Reading a nanobody interface through its mutations

We begin with a nanobody modeled against the strands and loops of its target, a PRC-barrel domain-containing protein.

Here is the target: MVETKVRAADIVGKQIISEETGRKFGMVSNVDFVSESGELLNIIVEQPTKHLGELNLKTDERGKTLIPFSAVKSVGDFVIISENELI

And here is the starting design: DVQLVESGGGLVQPGGSLRLSCAASGFLGSIDAQGWFRQAPGKEREFIGAISTASDYTFYAVSVKGRFTISRDNSKNTLYLQMNSLRPEDTAVYYCAALEAGYDERDDDDYYWGQGTLVTVSS

This is the structural model for those sequences.
């Protein structure tokens, strides 16, 4: 088995798309993670679309919407999330 | 403008396979991804999956993962949907779609749509 690492710099700037609806939610501004394990906690969103706003997600202290990394299904040219796991 | 024309729909038995094609033409340089949606009678349109134009990165809805495969022939601007292990609940009109690159302030949803091709899964 070959593991592929995904680094924060590799996903920053990528479009975020729903696997259920195919619609855009915005772009990755940054990620946060548990410093001791490197486990990713959230994606920090910039340029959120109205579709993301409908989900009523938490925001950070600067008002940027947070998507829990547990909702991410795959990372490639896009970051694919499950909006059903956010409700 | 982008034009999308689906083909390959038809009647197939449960457990069978079918391959759909989508010919794309027009201004294709502005397309980030191509994908498939479907709509069963009386239901809302359901996303199936898509493939990125940059690296052929694919992603799929849970309902079809493992059974459907999306691929693309760049030389022919043709998108394919290979459907295996078909079930009666897969019966729907299947739509090819193309996602326009970047964010266009005119619209939050930047998909172009084909007219659809009917797939019926029945014994």
């Amino acid at each position: 088995m070959v593991e592929t690492k995904v680094r924060a710099a590799d996903i920053v700037g990528k479009q975020i798309i729903s696997e259920e609806t195919g619609r855009k939610f915005g772009m990755v501004s940054n990620v946060d993670f548990v410093s001791e394990s490197g486990e990713l906690l959230n994606i920090i969103v910039e340029q959120p679309t109205k579709h993301l706003g409908e989900l009523n997600l938490k925001t950070d202290e600067r008002g940027k919407t947070l998507i829990p990394f547990s909702a991410v299904k795959s990372v490639g040219d896009f970051v694919i999330i499950s909006e059903n796991e956010l409700i | 403008d982008v034009q999308l024309v689906e083909s390959g729909g038809g009647l197939v038995q449960p457990g069978g396979s079918l391959r759909l094609s989508c010919a794309a033409s027009g201004f294709l340089g502005s397309i980030d991804a191509q994908g498939w949606f479907r709509q069963a009678p009386g239901k809302e349109r359901e996303f199936i999956g898509a493939i990125s134009t940059a690296s052929d990165y694919t992603f799929y809805a849970v309902s079809v993962k493992g059974r459907f495969t999306i691929s693309r022939d760049n030389s022919k601007n043709t998108l394919y949907l290979q459907m295996n292990s078909l079930r009666p609940e897969d019966t729907a009109v299947y739509y090819c779609a193309a996602l326009e690159a970047g964010y266009d302030e005119r619209d939050d949803d930047d998909y172009y749509w084909g007219q659809g091709t009917l797939v019926t899964v029945s014994s």

The nanobody's CDR2 lies along target S74 to I80, its framework F47 rests on target E19 to G22, and its CDR3 reaches target G22, K24 and H51. Numbering is sequential along each chain, with no antibody scheme. All structures here are computed, so every effect on binding is a prediction rather than a measurement. Each design mutates the best nanobody so far, the parent sequence, and is compared with it.

1. Following Y111N, predicted affinity for the target decreases. In CDR3, Y111 hydrogen-bonds to the backbone of target G22. Asparagine may be too short to reach, although the mutant cannot be placed reliably. We keep the parent sequence.

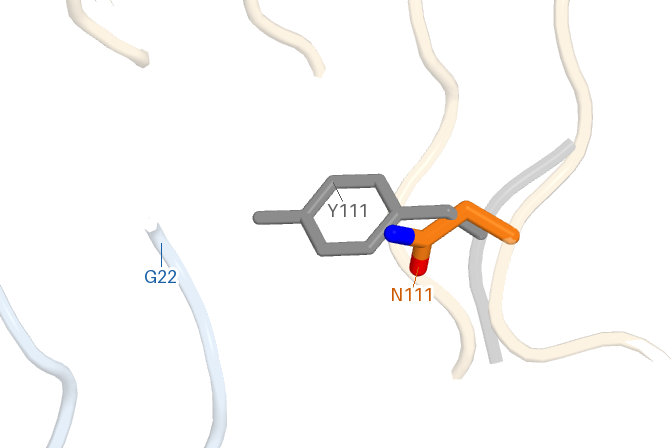
Y111N is laid onto the parent pose near target G22, with the old side chain gray, the new one orange and the target blue. In every panel, a dashed line is a polar contact in that particular model; some don't hold up in repeat predictions, and the text doesn't count them.

2. When S52M and F59Y are introduced in CDR2, the modeled complex is weaker. Binder S52 hydrogen-bonds to target D77 and nestles against F78, while binder F59 covers target I17 and I80. The new arrangement is uncertain, and we cannot divide the blame.

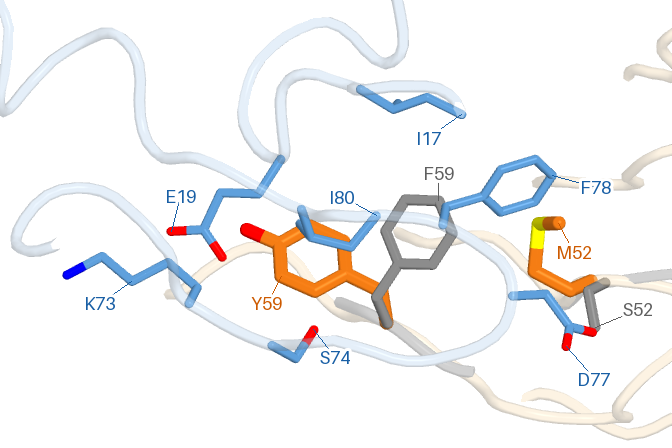
S52M and F59Y are overlaid on the parent pose near target I17, D77, F78 and I80.

3. Consider D108E with Y111R, a CDR3 pair predicted to worsen binding. Binder D108 only grazes target H51, whereas Y111 makes that bond to target G22. Losing the tyrosine is a plausible cause, given design 1, but no dependable pose confirms it.

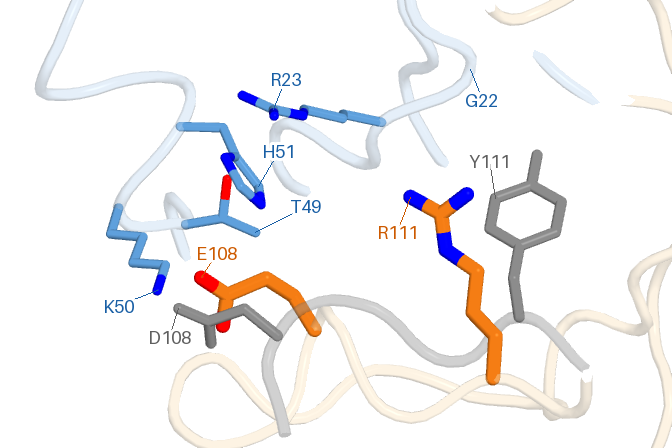
D108E and Y111R appear with target G22, K50 and H51.

4. If S52K is made, binding is expected to be poorer. Lysine might seem a good partner for target D77, but the serine already bonds to it at close quarters. The mutant's placement is unresolved; perhaps a long side chain has no room.

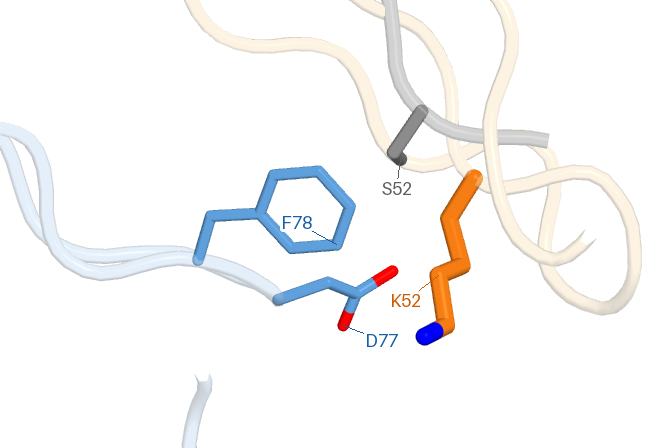
S52K is shown beside target D77 and F78.

5. Computed affinity decreases following S52R and Y57F. In the parent sequence, S52 bonds to target D77, and Y57 bonds to target S74 while lying across V75, G76 and I80. With no trustworthy new pose, this design alone cannot separate the two mutations.

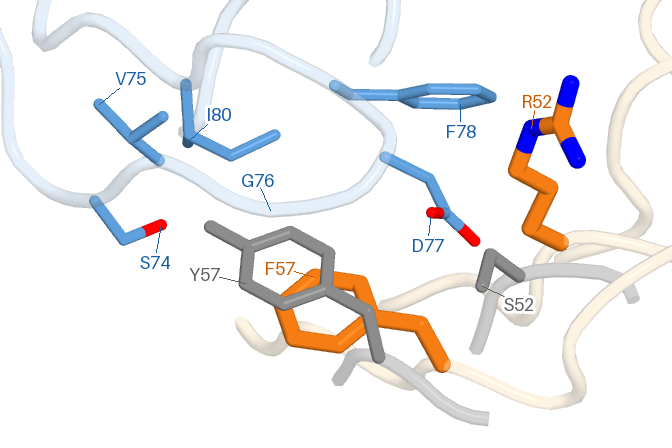
S52R and Y57F are shown along target S74 to F78 and I80.

6. When A54I is introduced in CDR2, the predicted complex is about as tight as before. Either side chain merely brushes target D77. Binder D32 gains a hydrogen bond to target Q15, while binder S55 loses its backbone bond to D77 and binder Y57 its contact with I80. These shifts may cancel, and the parent sequence stays.

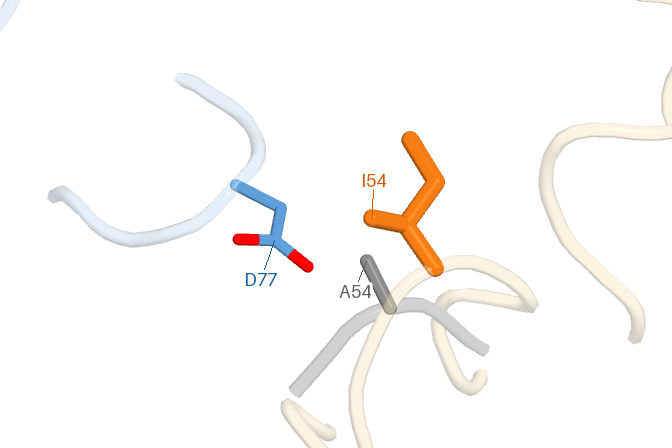
A54I appears near target D77.

7. Consider S55P with L99N, which worsens modeled binding and leaves the pose unclear. Binder S55 bonds to target D77 through both backbone and side chain, and binder L99 leans on target K24. Proline lacks both the amide hydrogen and the hydroxyl, and asparagine is less hydrophobic than leucine, so either could be costly.

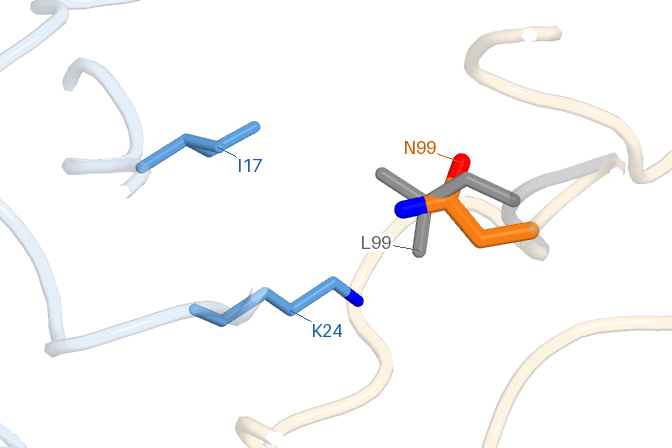
L99N is superimposed on the parent pose near target I17 and K24.

8. If Y57Q and Y111N are made, predicted binding is poorer. They remove one ring from target S74 to G76 and another from beside target G22. The new contacts are uncertain, and because Y111N hurts alone, we learn little about the glutamine.

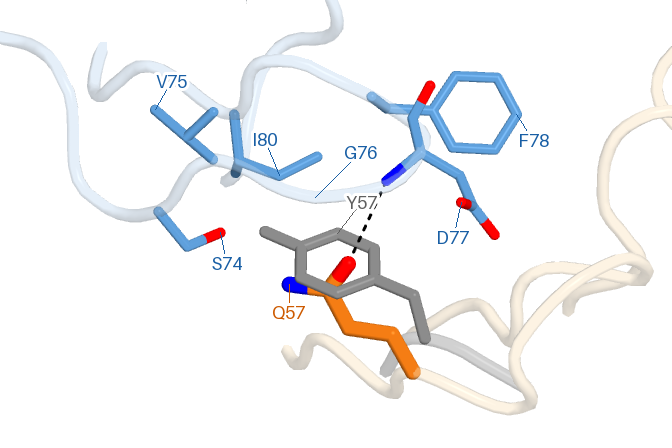
Y57Q is shown with target S74 to F78 and I80.

9. Following Y57F alone, predicted affinity increases greatly. The hydrogen bond to target S74 goes, but the ring keeps its packing and adds target F78. This largely nonpolar patch seems to suit a ring without a hydroxyl, which also points to S52R as the problem in design 5. Y57F joins the parent sequence.

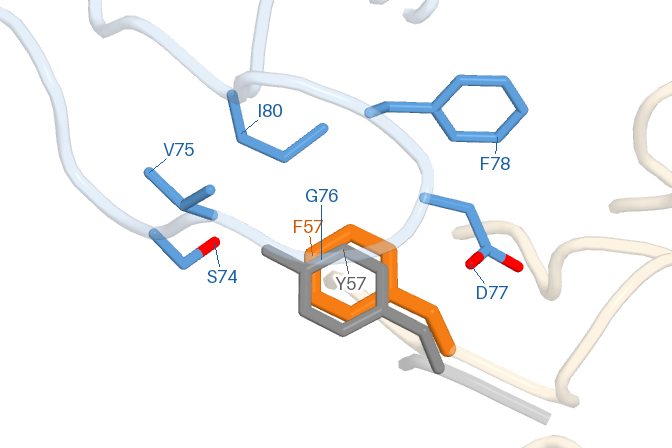
Y57F is shown against target S74 to F78 and I80.

10. When F59H and L99F are introduced, the modeled complex is far weaker, with no reliable pose. Histidine puts a polar ring where binder F59 meets target I17 and I80, and phenylalanine adds bulk where binder L99 meets target K24. Either could be responsible, and we keep neither.

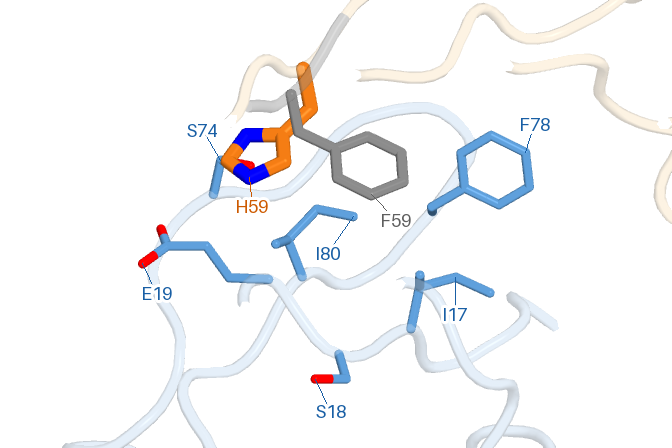
F59H appears among target I17, E19, F78 and I80.

11. Consider G102E in CDR3, which is predicted to improve binding. The glycine's backbone bond to target K24 goes, and glutamate hardly touches that lysine, so we cannot credit a salt bridge. Instead, binder A101 takes up a backbone bond to K24, and binder Y103 and E105 gain hydrogen bonds to target K50, as Y103 leaves target Q47. The loop apparently settles more favorably, and we carry G102E forward.

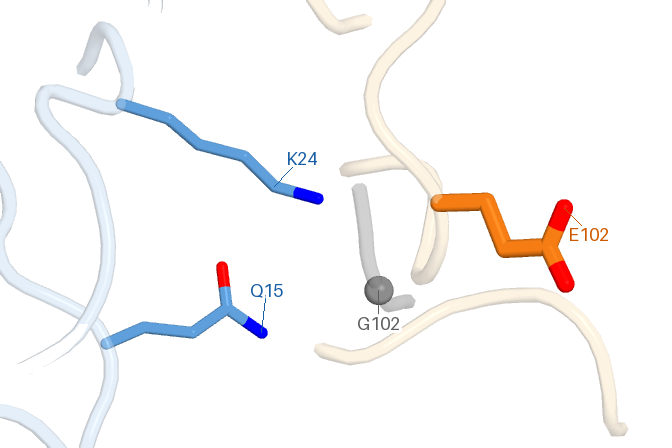
G102E is shown with target Q15 and K24.

12. If F59Y and E100F are made, binding is expected to be poorer. Binder position 59 trades target I17 and F78 for S74 and a hydrogen bond to E19. Binder position 100 gives up its backbone bond to target K24 and settles on Q15, I17 and F78. Elsewhere in the binder, F37 gains packing, while D32, F47 and F57 lose some. The new contacts seem not to repay the old, so the parent sequence stands.

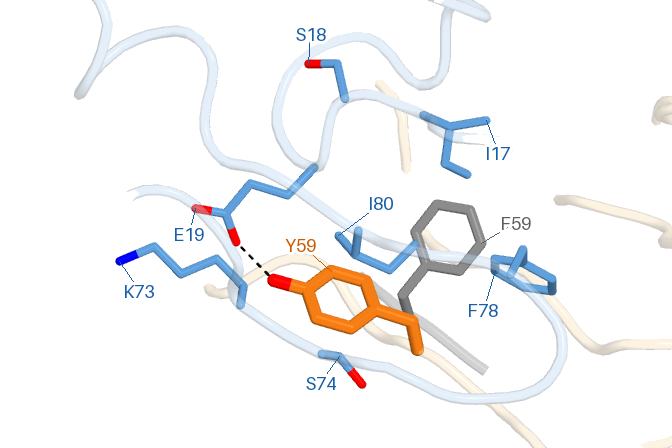
F59Y appears among target I17, E19, S74, F78 and I80.

13. Predicted affinity is roughly maintained following D107Y in CDR3. The aspartate's backbone bond to target K50 gives way to a glancing contact, and binder E105 loses its bond there too. Those bonds may be dispensable here, but we retain D107.

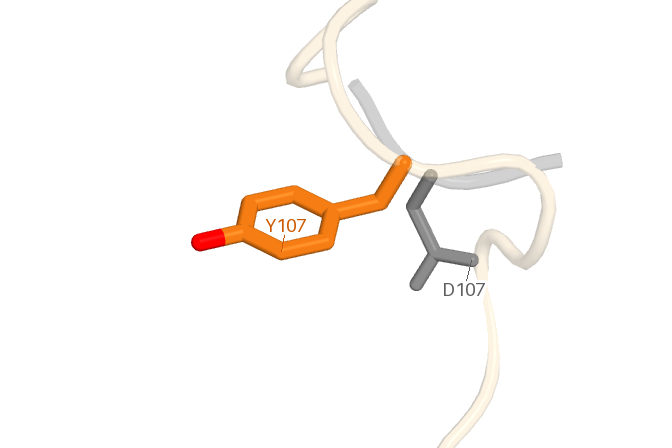
D107Y is shown with no target residue close enough to draw.

14. When S55R is introduced, the complex is computed to be about as tight. Arginine keeps the backbone bond to target D77 and adds packing and a salt bridge. However, it approaches the positive target K14, and binder D107 loses its bond to target K50. Gains and costs may balance, and serine stays.

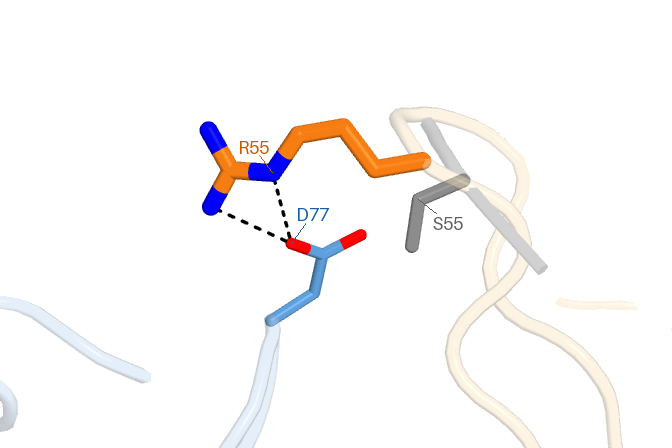
S55R appears beside target D77.

15. Consider Y103D in CDR3, which worsens predicted binding. The tyrosine rests on target T49 and bonds to the backbone of K50, whereas aspartate finds no lasting contact. Binder D108 picks up target H51, but binder A101, E105 and D107 lose backbone bonds to the target, suggesting a wider disturbance of the loop. We keep the tyrosine.

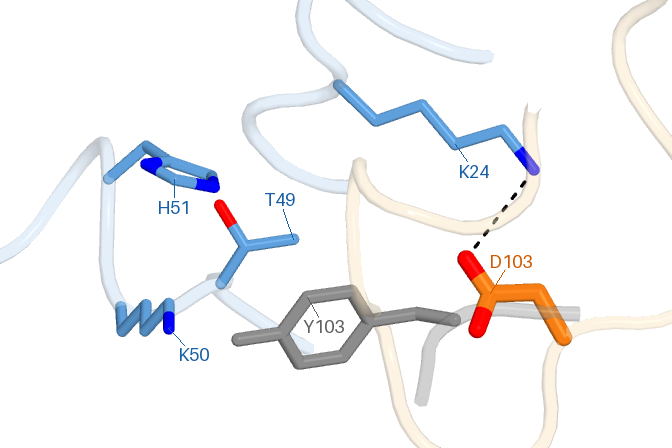
Y103D is shown with target K24, T49, K50 and H51.

16. If D32L and E100K are made, binding is predicted to be better. In CDR1, leucine keeps the aspartate's contact with target F78 and adds Q15, while lysine preserves the backbone bond to target K24. Another bond to K24 shifts from binder A101 to E102, and binder S55 and D107 lose backbone bonds. A nonpolar neighbor may suit F78, but neither mutation is tested alone. Both enter the parent sequence.

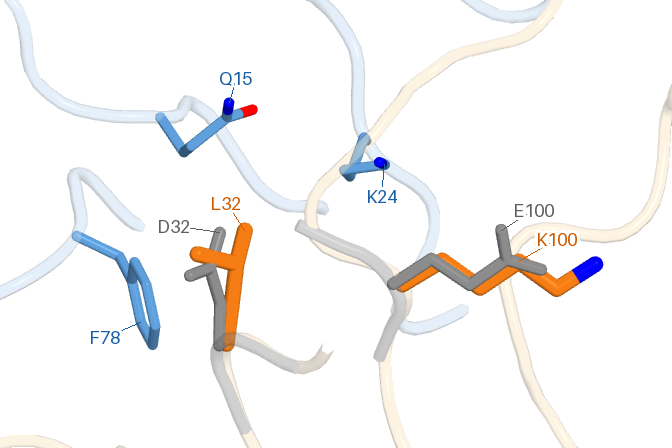
D32L and E100K appear with target Q15, K24 and F78.

17. Following F57L, modeled affinity decreases sharply. Phenylalanine spreads over target V75 to F78 and I80, whereas leucine only skims G76 and D77. Hydrophobicity alone seems insufficient without a broad, flat ring, so F57 stays.

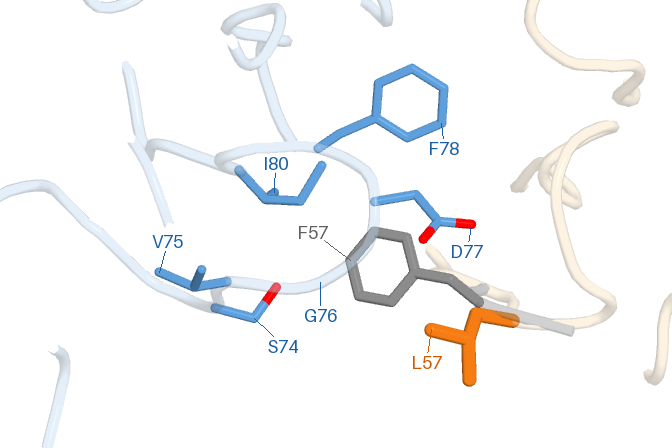
F57L is shown against target S74 to F78 and I80.

18. When Y103D is introduced into this newer parent sequence, predicted binding is little different. The contacts with target T49 and K50 vanish again, and binder E102 loses its bond to target K24. Less of the loop is disturbed than in design 15, though the contacts do not fully explain the tolerance. The mutation is not adopted.

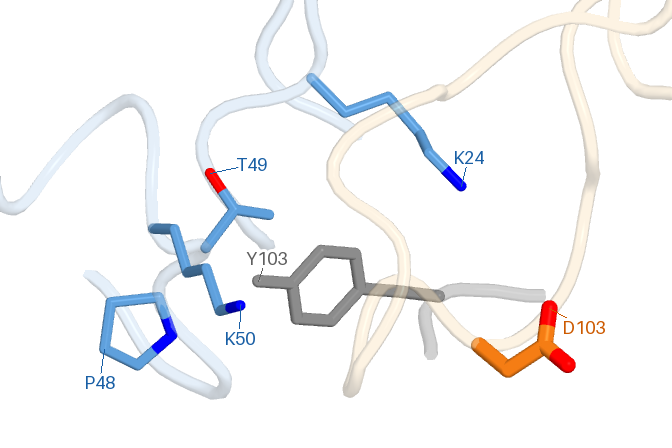
Y103D appears with target K24, P48, T49 and K50.

The best overall is design 16, carrying D32L, Y57F, E100K and G102E. It is predicted to bind far better than the start, with moderate confidence in its modeled interface.

Here is its sequence: DVQLVESGGGLVQPGGSLRLSCAASGFLGSILAQGWFRQAPGKEREFIGAISTASDFTFYAVSVKGRFTISRDNSKNTLYLQMNSLRPEDTAVYYCAALKAEYDERDDDDYYWGQGTLVTVSS

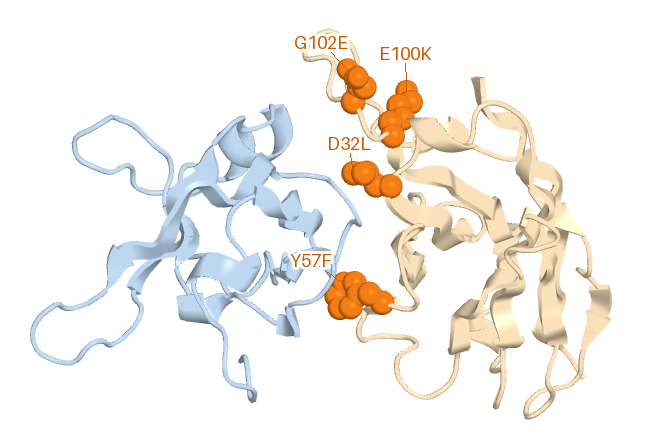
The final complex shows the target in pale blue and the binder in pale orange, with D32L, Y57F, E100K and G102E as orange spheres.

So what does this target want? Above all, the predictions favor phenylalanine at binder position 57, over tyrosine or leucine, to cover the patch around target G76, F78 and I80. Binder F59 and L32 extend that nonpolar cover, and L99 rests on target K24, although all three are changed only in pairs. Beside target D77, the models favor a small hydrogen-bonding serine at binder position 52, while 54 and 55 tolerate the larger residues tried singly.

In CDR3, they favor Y111 reaching target G22, and a loop containing E102 that makes backbone hydrogen bonds with target K24 and K50; the value of binder Y103 depends on the surrounding sequence. They argue against long side chains at 52, against losing the ring at 57 or 111 and, more tentatively, against polar rings at 59.